User: The target is a DM2 domain-containing protein from Mesangiospermae, possibly just one domain of it.

Target sequence: AASNSPAAAAPKKRAATGLTKPRPVSPALQAGGGAAEIPRTEALKRLWAYIKQHNLQDPADKKVIVCDDKLKVLFGQERVGFLEVAKLLNPHFVK

Starting minibinder: SDPYEILRKMDDEQKEAFMEVVAVMEEFAEDGDEEEAVEMLKKIAKKFKGITKEEMKAIFDYYMKISGSESGKKVMKIFLKILD

Folding the sequences together gives this model.
């Protein structure tokens, strides 16, 4: 029986190198994001979208994010400042 | 000059754009492609209408202070030139 040859194409784009290069991610970030490698730019975008979708900003103080169970695993904190998010995410990108 | 007051002026698109600049700063620390950074930052800079160059400098200076990022200084210099 002939098997389908796959799927080996697409990821040879030069644009996937440099500042948008997918980076290996920690188990915690992989669990939240669903991929073993994610560009830093994409991970931050997805995280912000997640925060908005789940209404995790403190309504009395929108600069504060009140972590749900997933974000508590990721950040180890109950509350994080909006300006701290990228800093706290940085250890989850494995070199 | 208060970074969180500047943040409160930003709409959701501008907050996302702020996150994009921060991602460039952190990734530049690892790979350092200046030409790519200029290209990306030019596109992002268009989203900050209504926020002054001085306000943008203040919020990013604060971010770099709390993050301890040394490589972000070059990205910020590039970004501030684009805002001129």
């Amino acid at each position: 029986a002939a098997s389908n040859s796959p799927a080996a194409a697409a990821p040879k784009k030069r644009a996937a190198t440099g500042l948008t290069k997918p980076r290996p991610v920690s188990p915690a970030l992989q669990a939240g994001g669903g991929a073993a490698e994610i560009p830093r730019t994409e991970a931050l975008k997805r995280l912000w979208a997640y925060i908005k979708q789940h209404n995790l900003q403190d309504p009395a103080d929108k600069k504060v994010i009140v972590c749900d169970d997933k974000l508590k695993v990721l950040f180890g904190q109950e509350r994080v400042g909006f300006l701290e998010v990228a800093k706290l995410l940085n250890p989850h990108f494995v070199k | 000059s208060d970074p969180y007051e500047i943040l409160r002026k930003m709409d959701d698109e501008q907050k996302e754009a702020f996150m994009e600049v921060v991602a460039v700063m952190e990734e530049f620390a690892e790979d350092g492609d200046e030409e790519e950074a200029v290209e990306m930052l030019k596109k992002i800079a268009k989203k900050f209408k209504g926020i002054t160059k001085e306000e943008m400098k203040a919020i990013f200076d604060y971010y770099m202070k709390i993050s301890g990022s040394e490589s972000g200084k070059k990205v910020m210099k590039i970004f501030l030139k684009i805002l001129d």

Advisor: All the structures and effects discussed here are computational predictions of the binding interface, not measurements.

User: Is a variant with tryptophan in place of the binder's Arg8, tyrosine in place of Val24 and arginine in place of Glu26 predicted to bind worse than the parent, our starting design?

Advisor: Yes, worse. Trp8, in helix 1, replaces a like-charge approach to target Lys63 with packing against Lys62, Lys63 and Phe82. Tyr24 meets target Leu19, and Arg26 stays against target Arg40. However, binder Lys15 and Phe18 lose Phe82, which may outweigh the gains. No single edit can be blamed.

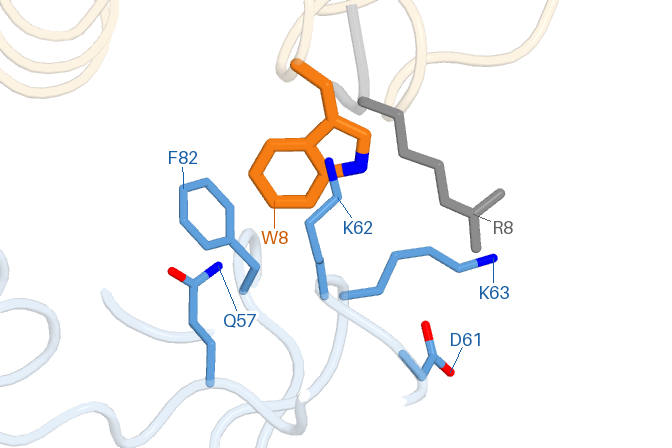
Tryptophan in place of Arg8 near target Lys62, Lys63 and Phe82, with the old side chain gray, the new one orange and target residues blue. In every panel, a dashed line is a polar contact in that particular model; a bond that most other predictions lack is treated as absent in the text.

User: Is lysine in place of Glu26 worse for binding?

Advisor: No, the predictions are comparable. This helix 2 residue still lies against target Arg40 and now reaches Asn90. Tolerating a charge reversal suggests it contributes mainly through packing.

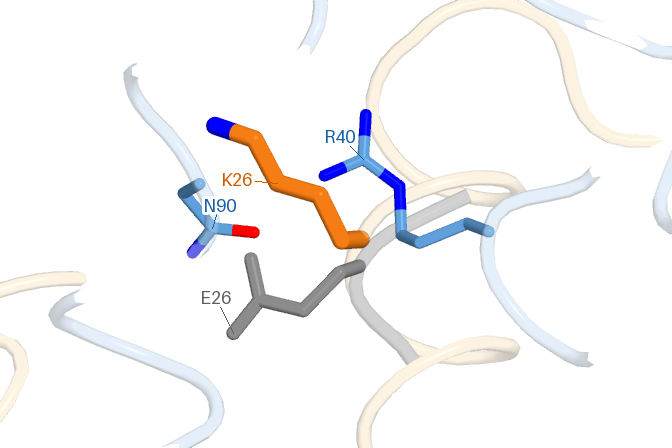
Lysine in place of Glu26, with target Arg40 and Asn90.

User: Would leucine in place of Met19 weaken binding or strengthen it?

Advisor: Strengthen it, by prediction, so this becomes the parent. Methionine, in helix 2, touches target Leu44, Phe82 and Val85, whereas leucine rests against Trp48 and Phe82. Its branched, less flexible side chain may fit these aromatics better. Binder Glu26 also gains a hydrogen bond to target Asn90.

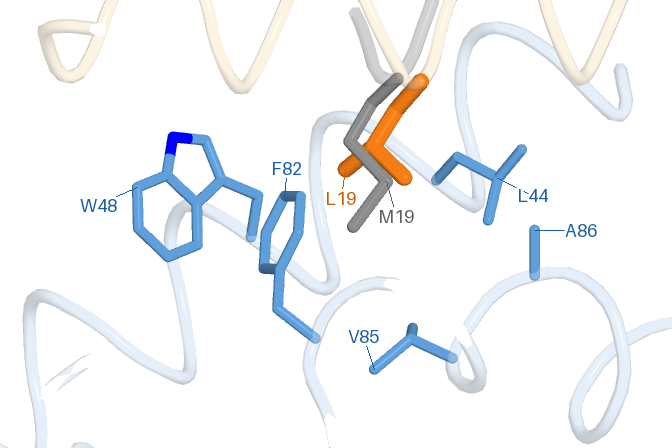
Leucine in place of Met19, with target Leu44, Trp48 and Phe82.

User: Is the variant with tyrosine in place of Phe28 a poorer binder than this parent?

Advisor: No, it is predicted to be equivalent. Phenylalanine only grazes Leu19 in a target loop, and tyrosine makes fuller contact, apparently without a net benefit.

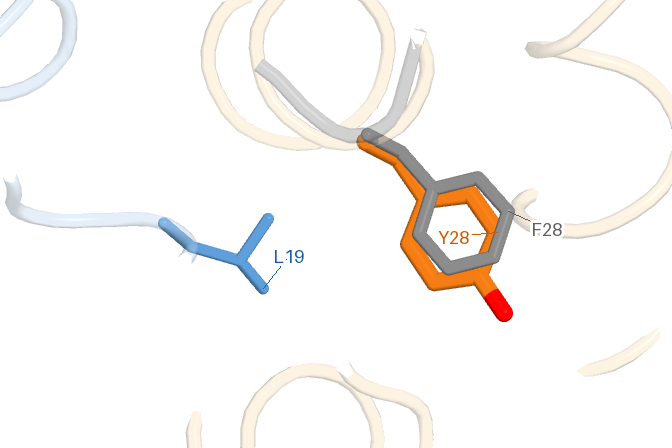
Tyrosine in place of Phe28, with target Leu19.

User: Is glutamate in place of Asp31 worse?

Advisor: No, they're comparable in the model. Both acids, at this end of helix 2, form salt bridges with target Lys21 and Arg23. Glutamate also touches target Gly18, but binder Glu26 loses target Asn90.

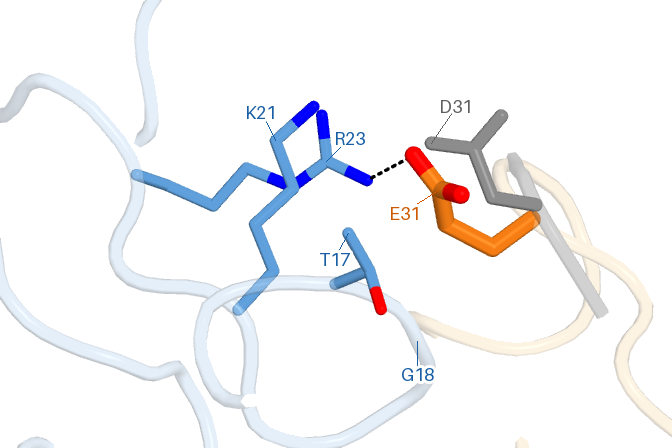
Glutamate in place of Asp31, with target Gly18, Lys21 and Arg23.

User: Would leucine in place of Asp12, tryptophan in place of Lys15 and lysine in place of Leu19 make binding weaker or stronger?

Advisor: Far weaker, the prediction says, with no reliable placement of the new residues. In the parent, all three positions contact target Trp48, and Lys15 and Leu19 also cover Phe82. Added bulk or a charge on this nonpolar patch could be responsible, but the edits aren't separated.

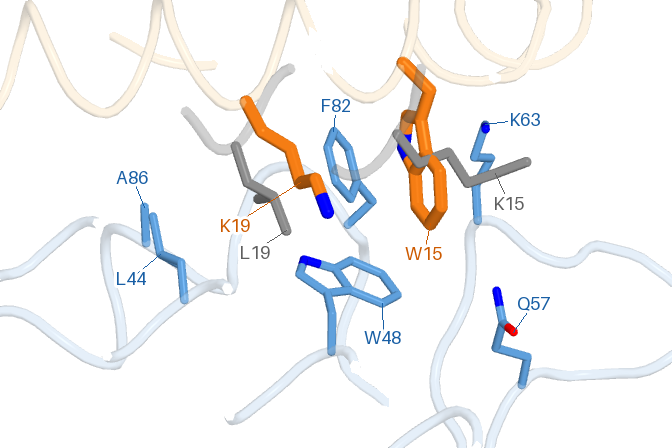
Lysine in place of Leu19 and tryptophan in place of Lys15, with target Leu44, Trp48 and Phe82.

User: Does tryptophan in place of Glu20 bind worse than the parent?

Advisor: No, it is expected to be equivalent. This helix 2 position exchanges a salt bridge with target Lys45 for packing on Thr41, so the bridge seems replaceable.

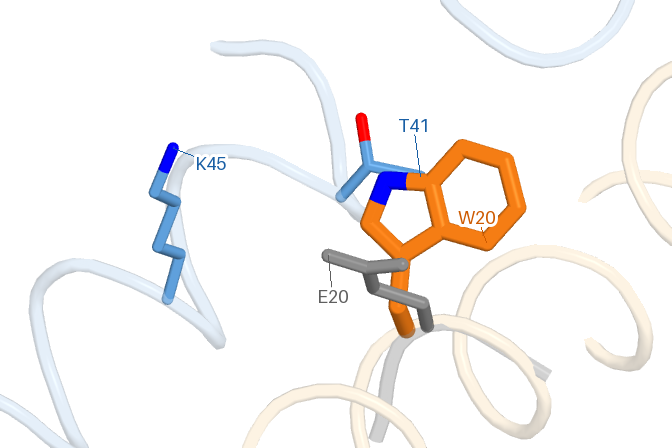
Tryptophan in place of Glu20, with target Thr41 and Lys45.

User: Is a variant with aspartate in place of Arg8, threonine in place of Val22 and aspartate in place of Glu27 worse?

Advisor: No, it's predicted to be better, and all three edits carry forward. Position 8 has no consistent target contact before or after. Thr22 keeps target Ala86, and Asp27 keeps the salt bridges to Arg23 and Arg40. Elsewhere, binder Tyr63 gains a hydrogen bond to the backbone of target Lys87. Extra negative charge may suit this basic target, but the contacts don't single out a cause.

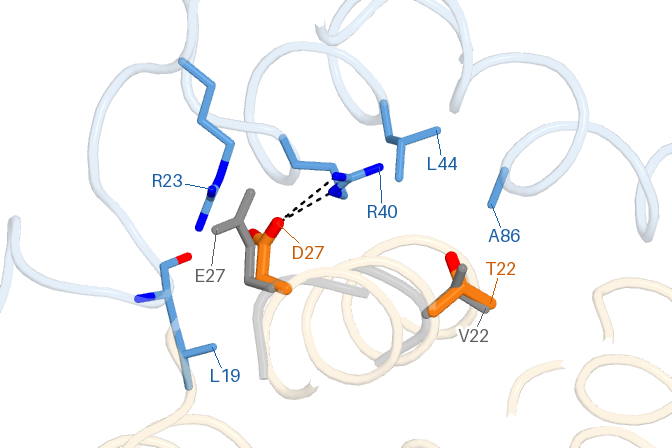
Aspartate in place of Glu27 and threonine in place of Val22, with target Arg23, Arg40 and Ala86.

User: On this parent, would glutamate in place of Asp31 bind more weakly or more strongly?

Advisor: Probably neither, as modelled. The longer acid keeps its salt bridge to target Lys21 but loses Arg23. New hydrogen bonds, from binder Tyr4 to the backbone of target Leu83 and from binder Glu36 to target Thr17, may compensate.

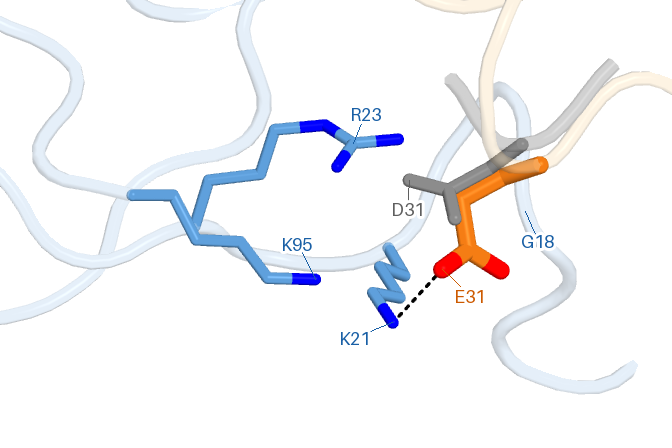
Glutamate in place of Asp31, with target Gly18, Lys21 and Arg23.

User: Is the variant with glutamine in place of Glu20 worse at binding?

Advisor: No, it is predicted to be better and becomes the parent. Glutamine gives up target Lys45, settles against Thr41 and hydrogen-bonds to its backbone. An amide can donate that bond, unlike a carboxylate or a bare hydrocarbon, and tryptophan showed no such bond, which may explain the gain. Binder Tyr4 also picks up target Gly81 and a hydrogen bond to the Leu83 backbone.

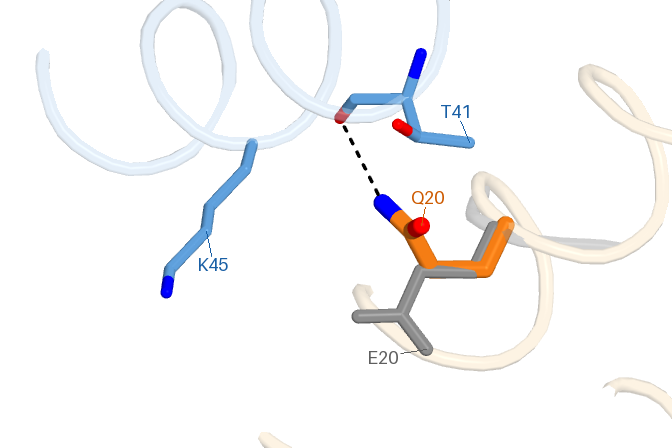
Glutamine in place of Glu20, with target Thr41 and Lys45.

User: Is aspartate in place of Ser67 worse?

Advisor: Yes, predicted binding is worse. This helix 4 residue stays against target Lys87 and adds a hydrogen bond to Asn90, but forms no salt bridge. Binder Tyr4 loses both its new contacts, perhaps reflecting a small shift of the binder.

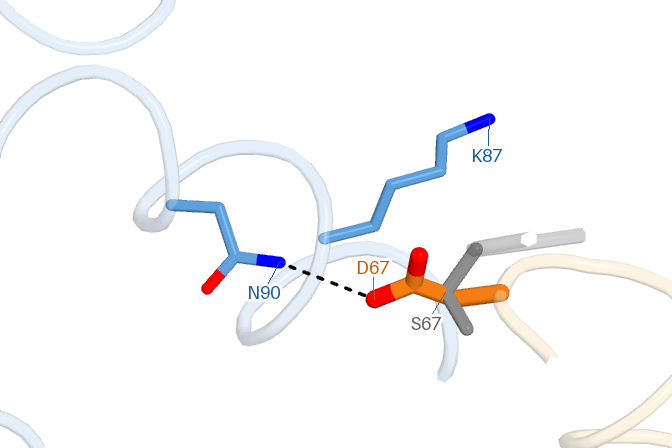
Aspartate in place of Ser67, with target Lys87 and Asn90.

User: Would isoleucine in place of Tyr4, valine in place of Ala23 and valine in place of Ile59 weaken or strengthen binding?

Advisor: Weaken it greatly, by prediction. Tyr4 lies against target Lys63, Gly81 and Leu83, while isoleucine merely brushes Lys63. Val23 adds target Leu44 to Arg40 and Thr41, but Val59 no longer reaches Leu83. Uncovering that leucine from two sides is a plausible cause, though no edit is isolated.

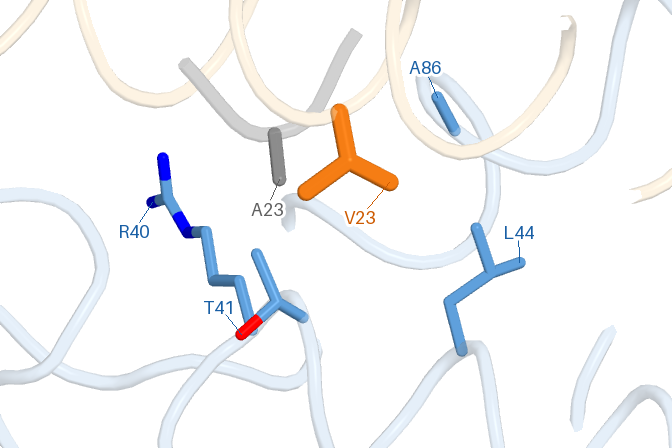
Valine in place of Ala23, with target Arg40, Thr41 and Leu44.

User: Is arginine in place of Ile59 worse than the parent?

Advisor: Yes, far worse in the prediction. Isoleucine, in helix 4, sits against target Leu83, which arginine hardly contacts, and binder Tyr4 loses its hydrogen bond there. A long, charged side chain seems a poor substitute for snug hydrophobic packing.

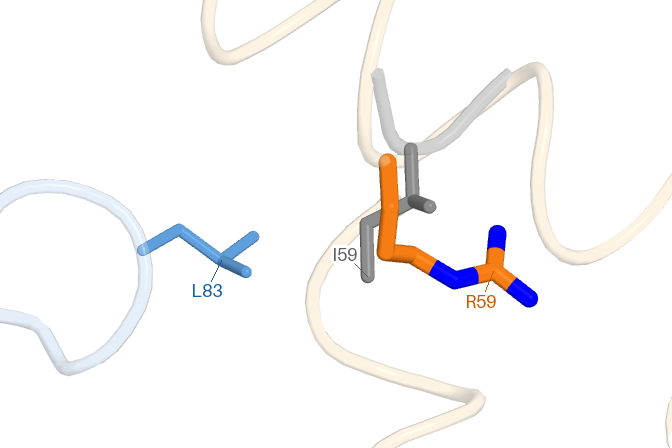
Arginine in place of Ile59, with target Leu83.

User: Is glutamine in place of Glu26 worse?

Advisor: No, they're computed to be comparable. Glutamine still touches target Arg40 and Asn90, trading a hydrogen bond to Asn90 for bonds to Arg40 and the Ala86 backbone. Again, this position seems not to need an acid.

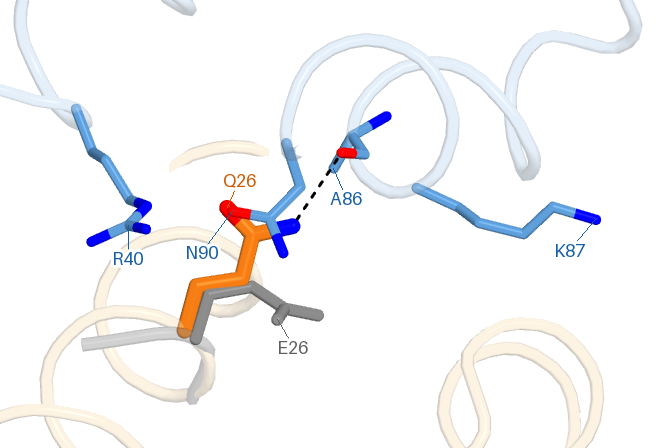
Glutamine in place of Glu26, with target Arg40, Ala86 and Asn90.

User: Would methionine in place of Lys15 bind more weakly or more strongly?

Advisor: The prediction is roughly equal. Both lie across target Trp48 and Phe82, suggesting that lysine serves here through its hydrocarbon stem, which methionine can mimic.

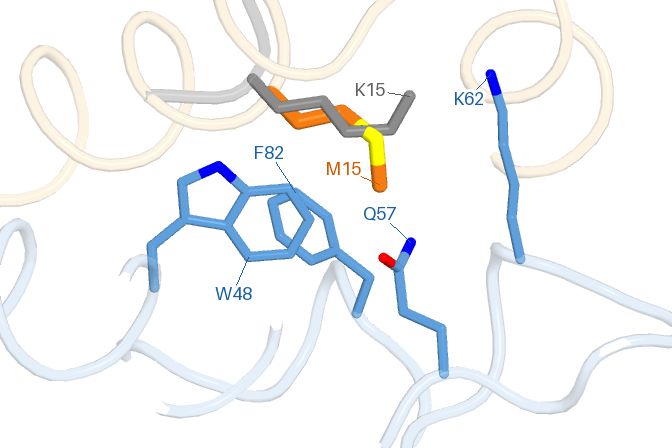
Methionine in place of Lys15, with target Trp48 and Phe82.

User: Does a variant with lysine in place of Glu16, glutamine in place of Glu26 and glutamate in place of Tyr62 bind worse?

Advisor: Yes, it is predicted to. Gln26 was neutral alone, so suspicion falls on the others. Lys16 keeps target Lys45 and Trp48 but brings like charges together, while Glu62 puts an acid against target Leu83 where a ring was. Binder Tyr4 also loses target Gly81 and its backbone hydrogen bond.

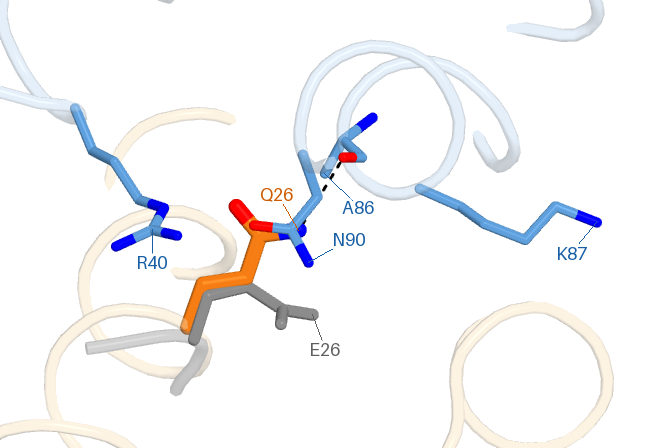
Glutamine in place of Glu26, with target Arg40, Ala86 and Asn90.

User: Is isoleucine in place of Asp12 worse?

Advisor: Yes, worse as modelled. Both residues touch target Trp48 and Lys52 and hydrogen-bond to Trp48 through their backbone, so local contacts don't explain it. Aspartate may better suit the start of helix 2, beside a target lysine. Elsewhere, binder Leu19 swaps target Leu44 for Val85, and Tyr4 again loses its hydrogen bond.

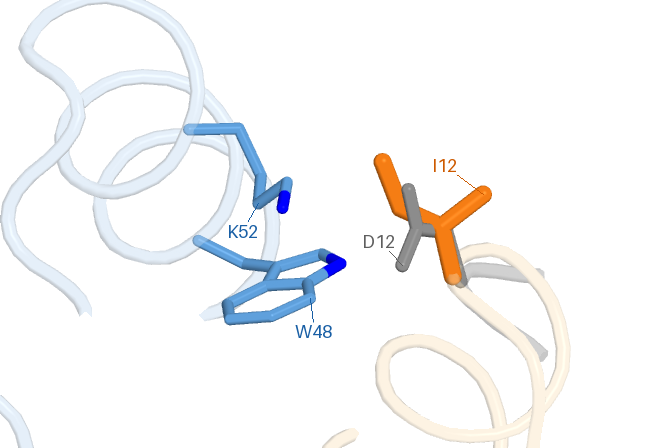
Isoleucine in place of Asp12, with target Trp48 and Lys52.

User: Would tryptophan in place of Phe28, phenylalanine in place of Asp31 and leucine in place of Ser67 make binding weaker or stronger?

Advisor: Much weaker, according to the prediction. Trp28 loses a glancing contact with target Leu19, and Leu67 leaves Lys87. Phe31 keeps target Gly18 but cannot form salt bridges with Lys21 and Arg23. Losing those is a likely contributor, though the edits come together.

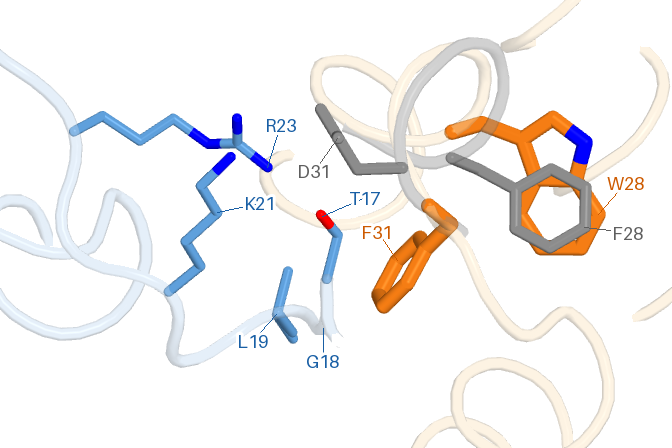
Phenylalanine in place of Asp31 and tryptophan in place of Phe28, with target Leu19, Lys21 and Arg23.

User: Which design is best overall, and what does this target want?

Advisor: The best carries Asp8, Leu19, Gln20, Thr22 and Asp27. It is predicted to bind far better than the start, with a confidently modelled interface.

Final sequence: SDPYEILDKMDDEQKEAFLQVTAVMEDFAEDGDEEEAVEMLKKIAKKFKGITKEEMKAIFDYYMKISGSESGKKVMKIFLKILD

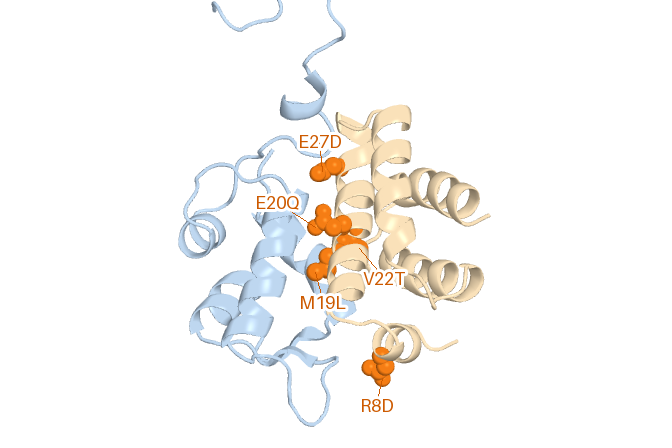
The final complex, with the target pale blue, the binder pale orange and side chains that differ from the start as orange spheres.

The predictions favor nonpolar cover for target Trp48, Phe82 and Leu83: leucine at binder position 19, a long lysine or methionine at 15, and Tyr4, Leu7, Phe18, Ile59 and Tyr62 around Leu83. Tyr4's hydrogen bond to the target backbone disappears in several weaker variants, though gaining it doesn't guarantee improvement.

They also favor acids at binder positions 27 and 31, facing target Lys21, Arg23 and Arg40, along with glutamine at 20 for target Thr41, aspartate at 12 and serine at 67. Binder position 26 accepts glutamate, glutamine or lysine.

They argue against charges or shorter side chains around target Leu83, and against hydrophobic replacements for binder Asp12 or Asp31, although some of that evidence comes only from combined edits.